# Reading a minibinder interface, one mutant at a time

The target is a DUF1013 domain-containing protein from Alphaproteobacteria: MNYPYMPKSTALWLIENTALTFEQIADFCGLHELEVKNIADAETYKIQGLNPILNGQLTREDIEKCEADPSARLTLREEIVEAQQKQNKKGVGYTPKLHRQNRLGGILWILKNYPELSDGQIARLMRSTNPTVASIRNKTHKSYSLIQIQSPIVLGLVSESAVHDAVAKATKKK

The starting binder has 64 residues: SMREMIIQYIQVSIKVIKETARKIARLKKSGKDASELEEMLKKDLYNLPNEINFLKMVEEAERQ

Computed backbone of the complex, before any changes:
């Protein structure tokens, strides 16, 4: 069973920002309903809410579906499930090589999911360079075969709103 | 920052784990059922490695 990152912070955001039932929130977050009630009362925990839409863990559409139907259940996005499974299998600490792979993996993820973005836009979003982005797009990067695709939104490297703003500019200008 | 938010979450999670364990001990001394709290404690302990791994991923990403 896979649950969202920071499940209590995710639950807090959902309580404050949606019409989901406590049962729906508890089921998604892997929490007991009593825990959800305690979080809603804001008496026990000094935590910040985490917006799961911005982190790519849920979609607004899935939330709206569940708000309309109390028997419906939220689904954790497949990218998050895959990321958690990879972490559990490796059980590995961080290395300098892993740093570069995370940024390169984020660039590849954007290229796959938002092909309309220019190399310059992606370089700006990912704090990289046009030649690096171009090399990944053309599959000529020295380390291309080592790149593990990862959502940079989940890692906090870029916000979903920043990506969507860039997409809007790219489509509007063309 | 996302790093600071994760650190704060882990600190709170550790406090919750400690408080839950104390509540379990009190219930068992009183001969009362603690099974719901034991399930909550197991879930919190299960999730904690995910948050530590998430922190490492974010720290590595922020160094560049």
């Amino acid at each position: 069973m896979n649950y969202p990152y920071m499940p209590k912070s995710t639950a807090l955001w959902l309580i404050e920002n949606t019409a989901l039932t406590f049962e729906q929130i508890a089921d998604f977050c892997g929490l007991h309903e009593l825990e959800v009630k305690n979080i809603a009362d804001a008496e026990t925990y000094k935590i910040q809410g985490l917006n799961p839409i911005l982190n790519g863990q849920l979609t607004r559409e899935d939330i709206e579906k569940c708000e309309a139907d109390p028997s419906a259940r939220l689904t954790l996005r497949e990218e998050i499930v895959e990321a958690q499974q990879k972490q559990n299998k490796k059980g590995v600490g961080y290395t300098p090589k892993l740093h570069r792979q995370n940024r390169l993996g984020g660039i590849l993820w954007i290229l796959k999911n938002y092909p309309e973005l220019s190399d310059g836009q992606i370089a700006r979003l990912m704090r990289s360079t046009n030649p690096t982005v171009a090399s990944i797009r053309n599959k000529t990067h020295k380390s291309y075969s080592l790149i593990q695709i990862q959502s940079p939104i989940v890692l906090g490297l870029v916000s979903e709103s920043a990506v969507h703003d860039a997409v809007a500019k790219a489509t509007k200008k063309k | 920052s996302m790093r600071e938010m994760i650190i704060q979450y882990i600190q709170v999670s550790i406090k919750v784990i400690k408080e839950t364990a104390r509540k379990i001990a009190r219930l068992k001394k009183s001969g009362k059922d603690a099974s719901e709290l034991e399930e909550m404690l197991k879930k919190d302990l299960y999730n904690l490695p995910n948050e530590i791994n998430f922190l490492k991923m974010v720290e590595e990403a922020e160094r560049q």

The binder's first helix lies against target Met6 to Ser9 and the loop around Ile47. Its second runs from target His32 and Glu35, past Tyr5 and Val154, to Tyr94. All structures and binding outcomes here are predictions, with no measurements behind them.

Every replacement is in the binder, and each mutant is compared with the parent sequence, the best design so far.

## 1. E36Q and V58L

In the second helix, Glu36 grazes target His32 and Val58 grazes target Leu155. Do these replacements cost any binding?

Result: Yes, predicted binding falls. The mutant has no reliable pose, which two such light contacts do not explain.

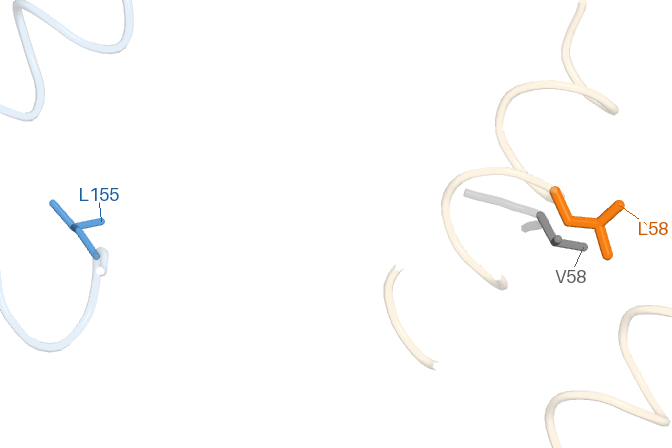
V58L beside target Leu155, with the old side chain gray, the new one orange and the target blue. Dashes in these pictures mark polar contacts in a single prediction; the text follows the consensus of the predictions, so the two can differ.

## 2. I6A

Ile6, in the first helix, packs against target Met6. Which binds more tightly, mutant or parent?

Result: The mutant, by a large predicted margin, and it becomes the parent sequence. Ala6 only brushes target Met6, and binder Glu51 lets go of it. However, binder Glu36 now packs against target His32 and Leu34, and binder Lys43 against target Leu31. Removing bulk probably lets the helices settle differently.

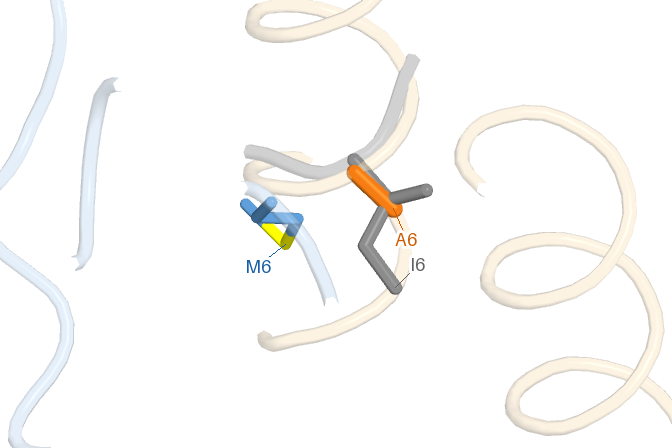
I6A beside target Met6.

## 3. A61R

Late in the second helix, Ala61 touches target Leu157 and hydrogen-bonds through its backbone to target His99 and Arg103. If it becomes arginine, which way does binding move?

Result: Sharply downward, the prediction says. Arg61 finds no stable partner. A long, positive side chain probably fits poorly in a close space beside target Arg103.

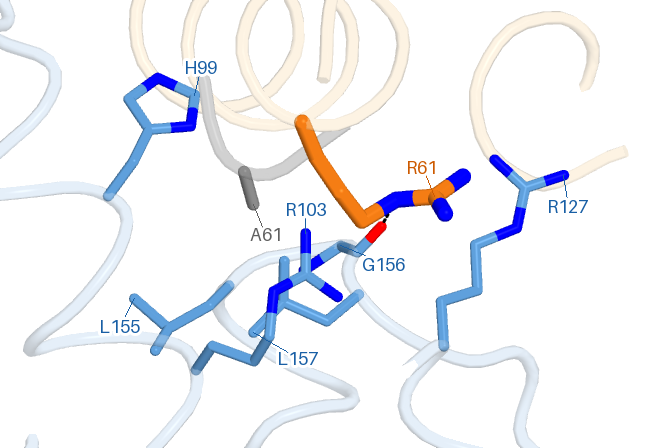
A61R with target His99, Arg103 and Leu157.

## 4. L37V and E60A

Leu37 grazes target Leu34. Glu60 rests on target Tyr94, with a backbone hydrogen bond to target His99. Is this mutant an improvement?

Result: No, a large predicted regression, with no dependable pose. Alanine may be too short to cover the tyrosine ring, although valine, which favors helices less than leucine, could also contribute.

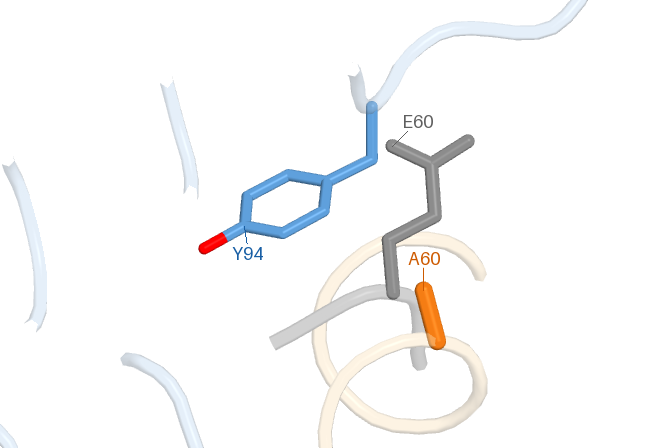
E60A beside target Tyr94.

## 5. K43H and E60N

Midway along the second helix, Lys43 lies against target Leu31 and His32, while Glu60 covers target Tyr94. How do these replacements change affinity?

Result: They probably lower it greatly. His43 just reaches target Gly30, Asn60 just reaches target His99, and neighboring contacts with target His32 and Leu34 disappear. Both side chains may be too short for their former partners.

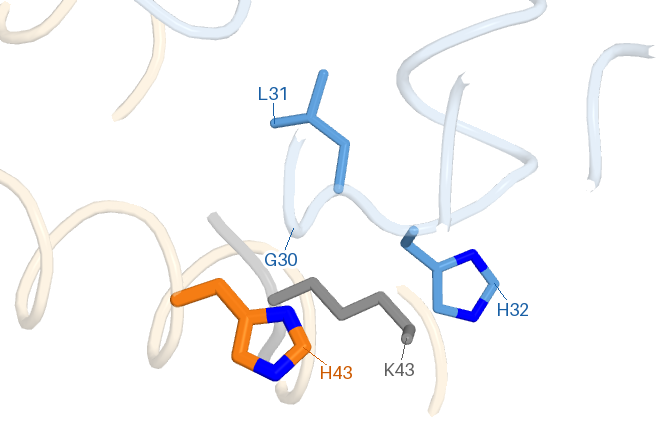
K43H with target Gly30, Leu31 and His32.

## 6. K43H

Here only Lys43, the partner of target Leu31 and His32, changes. Is this mutant a poorer binder than the parent?

Result: Yes, far poorer in the prediction, and without a convincing pose. K43H alone could therefore account for the previous loss. Lysine's flexible carbon chain likely lies along this loop as a rigid ring cannot.

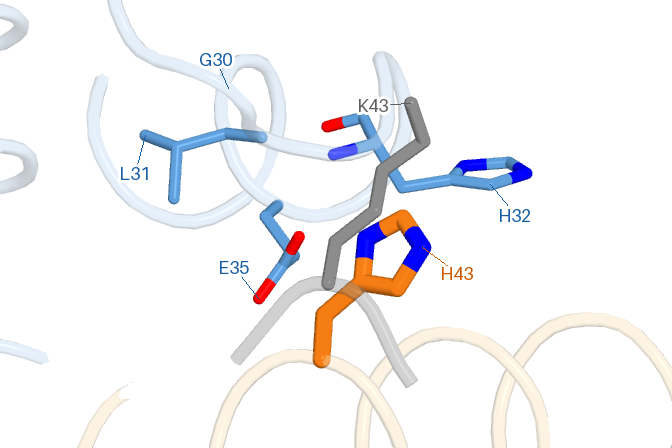
K43H near target Gly30, Leu31, His32 and Glu35.

## 7. M40N, K43V and N53Q

Met40 spans target His32, Leu34 and Glu35, Lys43 meets target Leu31 and His32, and Asn53 skims target Gln87. Is any binding sacrificed?

Result: Yes, a great deal is predicted to go. No pose is trustworthy. Shortening two side chains over one patch is a plausible cause, though neither is isolated.

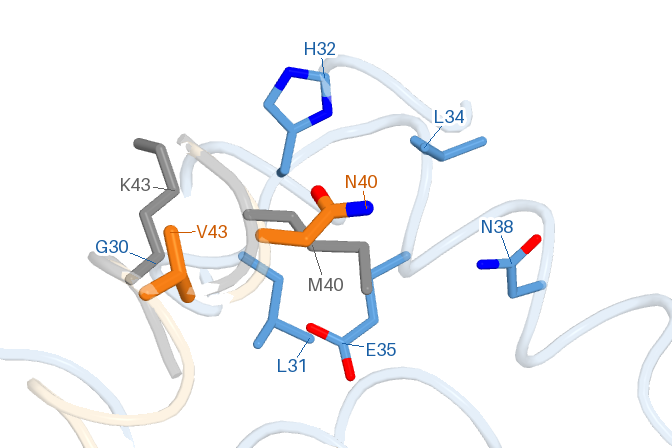
M40N and K43V, overlaid on the parent's pose, near target Leu31, His32, Leu34 and Glu35.

## 8. K15F, F54L and R63A

Lys15 grazes target Thr44, Phe54 packs against target Tyr5 and Met6, and Arg63 has no lasting partner. Does mutant or parent bind more tightly?

Result: The parent, by a wide computed margin. The mutant's placement is uncertain. Losing the Phe54 ring is the leading suspect, since it makes the only substantial contacts of the three.

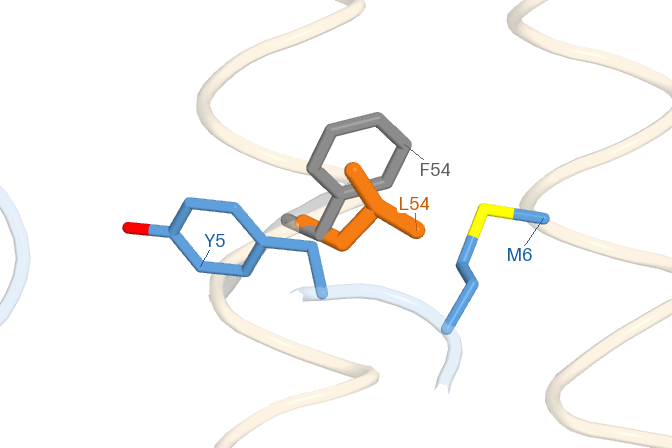
F54L, overlaid on the parent's pose, with target Tyr5 and Met6.

## 9. V12Y and Q64F

Val12, in the first helix, touches target Ile47. Gln64, at the binder's tail, rests on target His99 and Arg103. With both made aromatic, where does binding go?

Result: Upward, most likely, and both replacements carry forward. Tyr12 reaches target Lys8 and Lys46 as well as Ile47, and Phe64 lies against target Pro96 and His99. Broader packing may outweigh two lost hydrogen bonds, but neither ring can take sole credit.

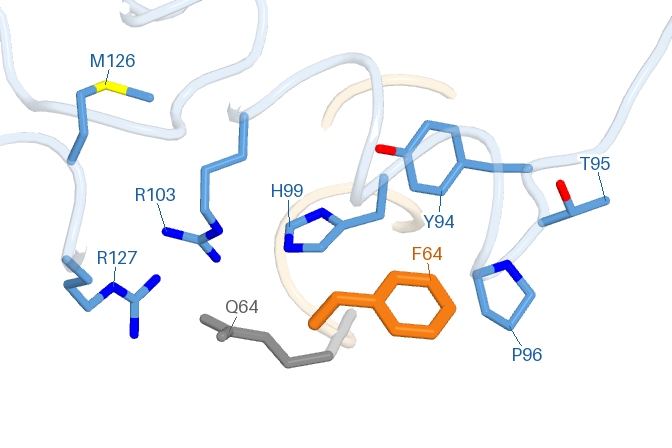
Q64F with target Pro96, His99 and Arg103.

## 10. A6T and S13P

In the first helix, Ala6 brushes target Met6 and Ser13 hydrogen-bonds to target Lys8. Does this mutant improve binding?

Result: No, predicted binding drops steeply, leaving no reliable pose. Proline cannot make serine's hydrogen bond and tends to break helices. Threonine also restores branching where removing isoleucine helped, so either could be responsible.

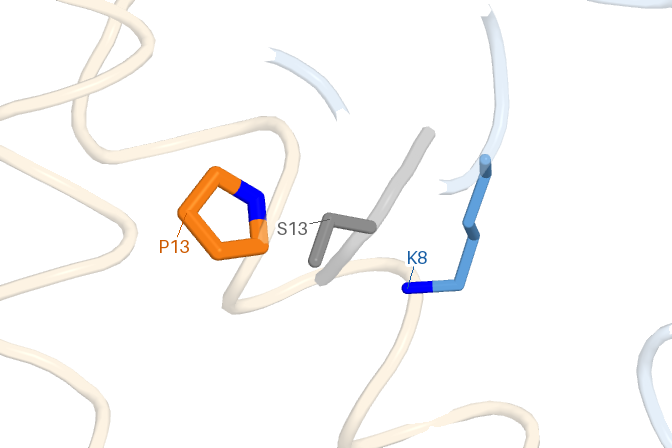
S13P, overlaid on the parent's pose, beside target Lys8.

## 11. E39Q and F54S

Glu39 skims target His32, while Phe54 nestles among target Tyr5, Met6 and Val154. What happens to affinity?

Result: It probably falls a long way. Gln39 keeps its light contact, but Ser54 scarcely reaches target Tyr5 and Met6, and binder Met57 and Ala61 leave target Leu155. A small polar residue likely leaves this hydrophobic patch unfilled.

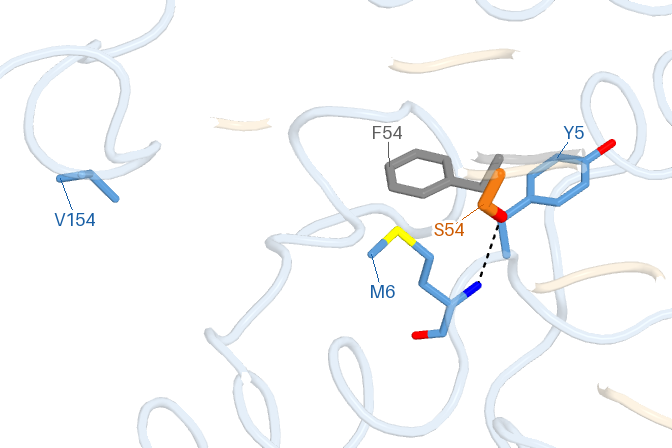
F54S with target Tyr5, Met6 and Val154.

## 12. Y9I, K43T and E60T

Tyr9 covers target Met6 to Ser9 and hydrogen-bonds to the backbone of target Lys8. Lys43 meets target Leu31 and His32, and Glu60 meets target Tyr94. Is the mutant a poorer binder?

Result: Yes, it is modelled as much poorer, and the pose shifts. Ile9 moves to target Ile47, Thr43 keeps only target Leu31, and Thr60 loses steady contact. Shorter, branched side chains seem unable to maintain these three anchors.

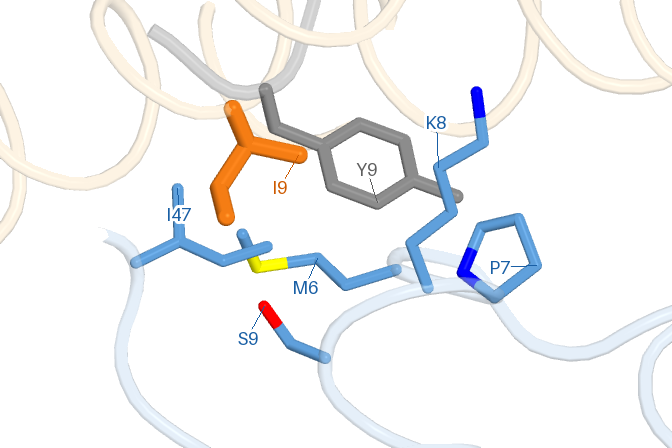
Y9I with target Met6 to Ser9 and Ile47.

## 13. Y12D and F64T

Tyr12 packs against target Lys8, Lys46 and Ile47, and Phe64 against target Pro96 and His99. Does replacing both rings cost binding?

Result: Yes, the predicted cost is heavy. Asp12 only grazes target Lys46, and Thr64 has no stable partner. Negative charge near the lysines apparently cannot compensate for the lost packing.

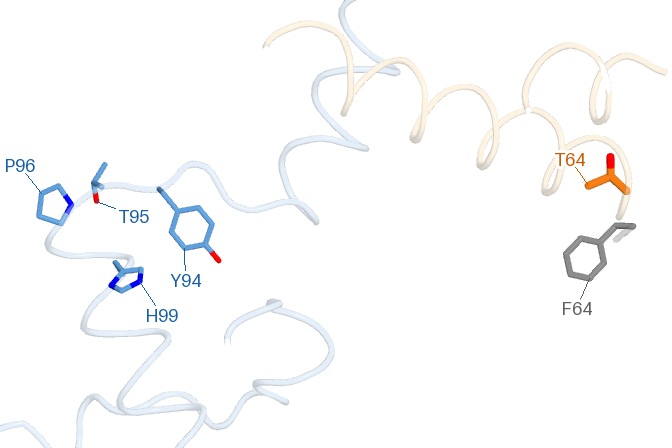
F64T with target Pro96 and His99.

## 14. E39S, K43R and F64Q

Glu39 skims target His32, Lys43 lies on target Leu31 and His32, and Phe64 on target Pro96 and His99. Which binds more tightly, mutant or parent?

Result: The parent is predicted to, by far. Ser39 loses contact, and Gln64 makes a backbone hydrogen bond with target Arg103. Arg43 bonds to target Glu35 and the Gly30 backbone, but approaches the like-charged target Lys8. That repulsion, with lost packing on target Leu31, His32 and Leu34, may outweigh the new bonds.

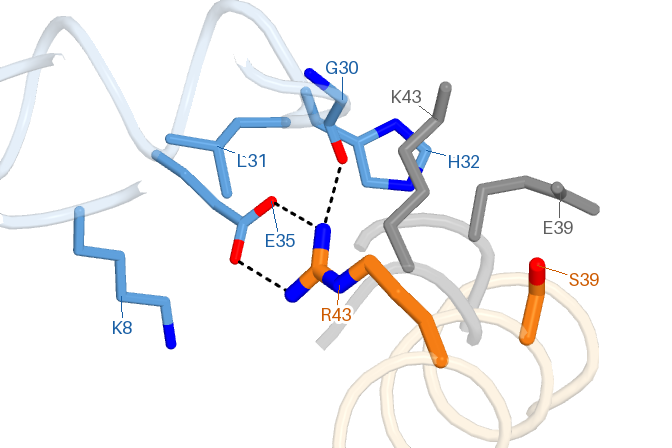
K43R and E39S with target Lys8, Gly30, His32 and Glu35.

## 15. M40Q

Met40 stretches across target His32, Leu34 and Glu35. If the parent takes glutamine here, which way does binding move?

Result: Most likely far downward, with no credible pose. Glutamine is similar in length but polar, suggesting that this patch needs methionine's hydrophobic character.

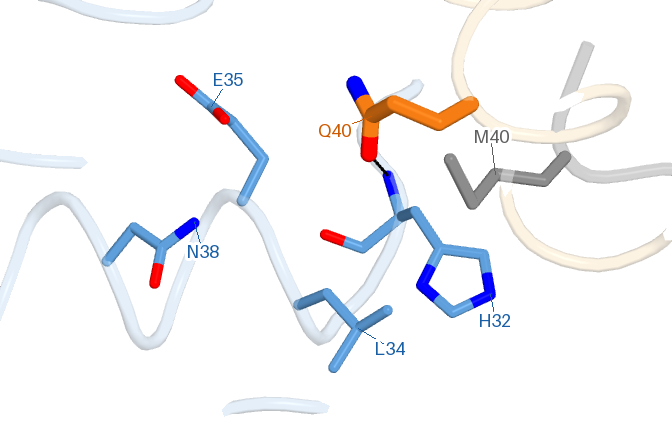
M40Q with target His32, Leu34 and Glu35.

## 16. M57N and E60Q

Met57 packs against target Tyr5, Gln87 and Leu155, and Glu60 against target Tyr94. Is this mutant an improvement?

Result: No, a predicted regression. Gln60 stays on target Tyr94. Asn57 hydrogen-bonds to target Gln87 and Tyr94 and keeps Leu155, but loses Tyr5. The polar bonds may not repay the lost hydrophobic contact, though E60Q could contribute.

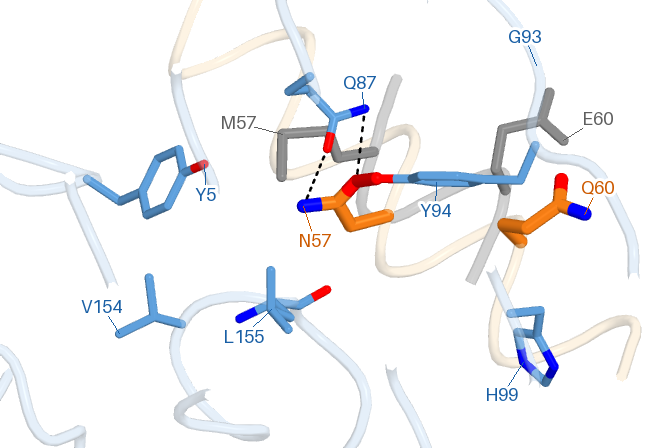
M57N and E60Q with target Tyr5, Gln87, Tyr94 and Leu155.

## 17. Y9E, N50R and F64Q

Tyr9 covers target Met6 to Ser9, Asn50 grazes target Asn88, and Phe64 rests on target Pro96 and His99. How does affinity respond?

Result: It probably rises, and this mutant becomes the parent sequence. Glu9 keeps most of the packing and the bond to the target Lys8 backbone, adding bonds to the backbone and side chain of target Ser9. Carboxylates suit the exposed amides at the start of a helix, which may help here. Arg50 packs against target Val92, while Gln64 contacts target Asn102 and bonds to the His99 backbone. The gain cannot be assigned to one replacement.

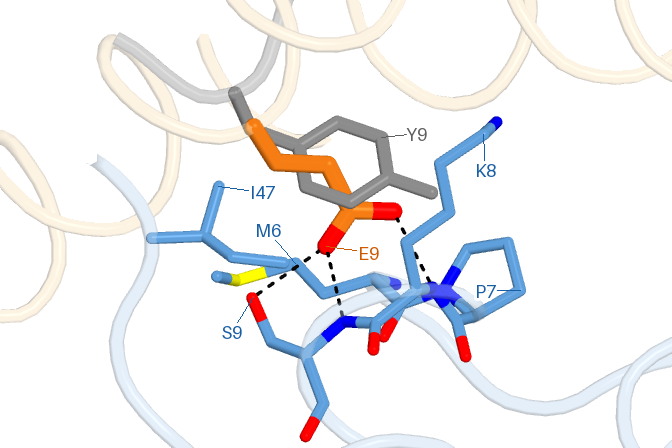
Y9E with target Met6, Pro7, Lys8 and Ser9.

## 18. D44R

Asp44, in the second helix, forms a salt bridge with target Lys8 but sits near the like-charged target Glu35. Is the charge-reversed mutant a poorer binder?

Result: Yes, far poorer by prediction. Arg44 pairs with target Glu35 and confronts target Lys8, while binder Met40 and Asn47 lose packing on target Glu35 and Pro7. Pairing with the lysine appears to matter more, although arginine's bulk may also interfere.

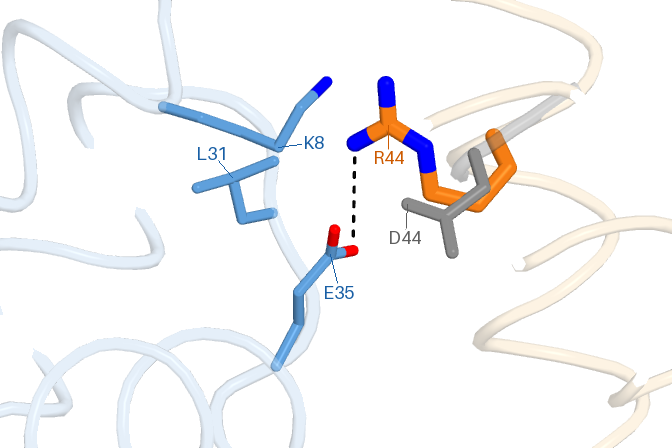
D44R with target Lys8 and Glu35.

## 19. E39N

Glu39 only skims target His32. Does asparagine here cost any binding?

Result: No, predicted binding holds about level, and the parent stays. Asn39 makes the same faint contact, suggesting that this position contributes little.

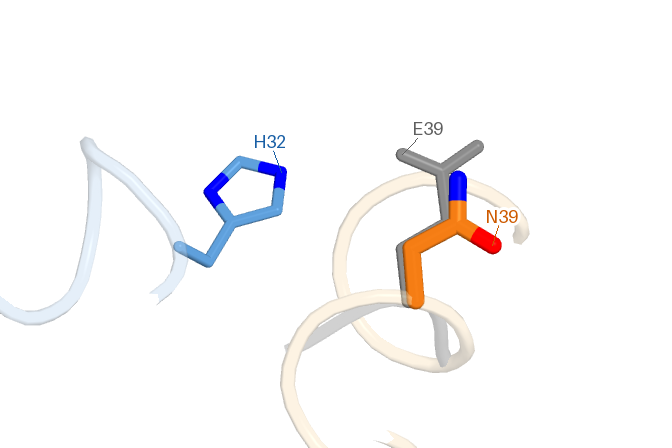
E39N beside target His32.

## What this target wants

The best design comes from trial 17: SMREMAIQEIQYSIKVIKETARKIARLKKSGKDASELEEMLKKDLYNLPREINFLKMVEEAERQ

It carries I6A, Y9E, V12Y and N50R, with position 64 back at glutamine. Its modelled interface is confident, and it is predicted to bind far better than the starting design.

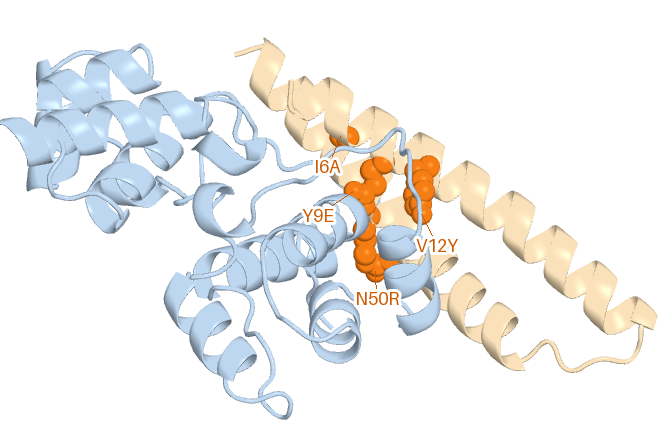
The final complex, with the target pale blue, the binder pale orange and side chains that differ from the start as orange spheres.

On the binder's first helix, the predictions favor a small residue at position 6. With less certainty, since they arrived with other replacements, they favor Glu9 bonding to target Lys8 and Ser9, and Tyr12 covering target Lys8 and Ile47.

On the second helix, single replacements support hydrophobic Met40 and long, flexible Lys43 over target Leu31 to Glu35, acidic Asp44 facing target Lys8, and compact Ala61. Combined replacements suggest keeping hydrophobic Phe54 and Met57 around target Tyr5, and a side chain at 60 long enough to reach target Tyr94. Arg50 is accommodated beside target Val92, position 39 tolerates asparagine, and position 64 accepts glutamine or phenylalanine.

The predictions disfavor bulk at 6 and 61, positive charge at 44, histidine at 43, proline within the first helix, and trading hydrophobic packing for polar side chains, even when new hydrogen bonds form.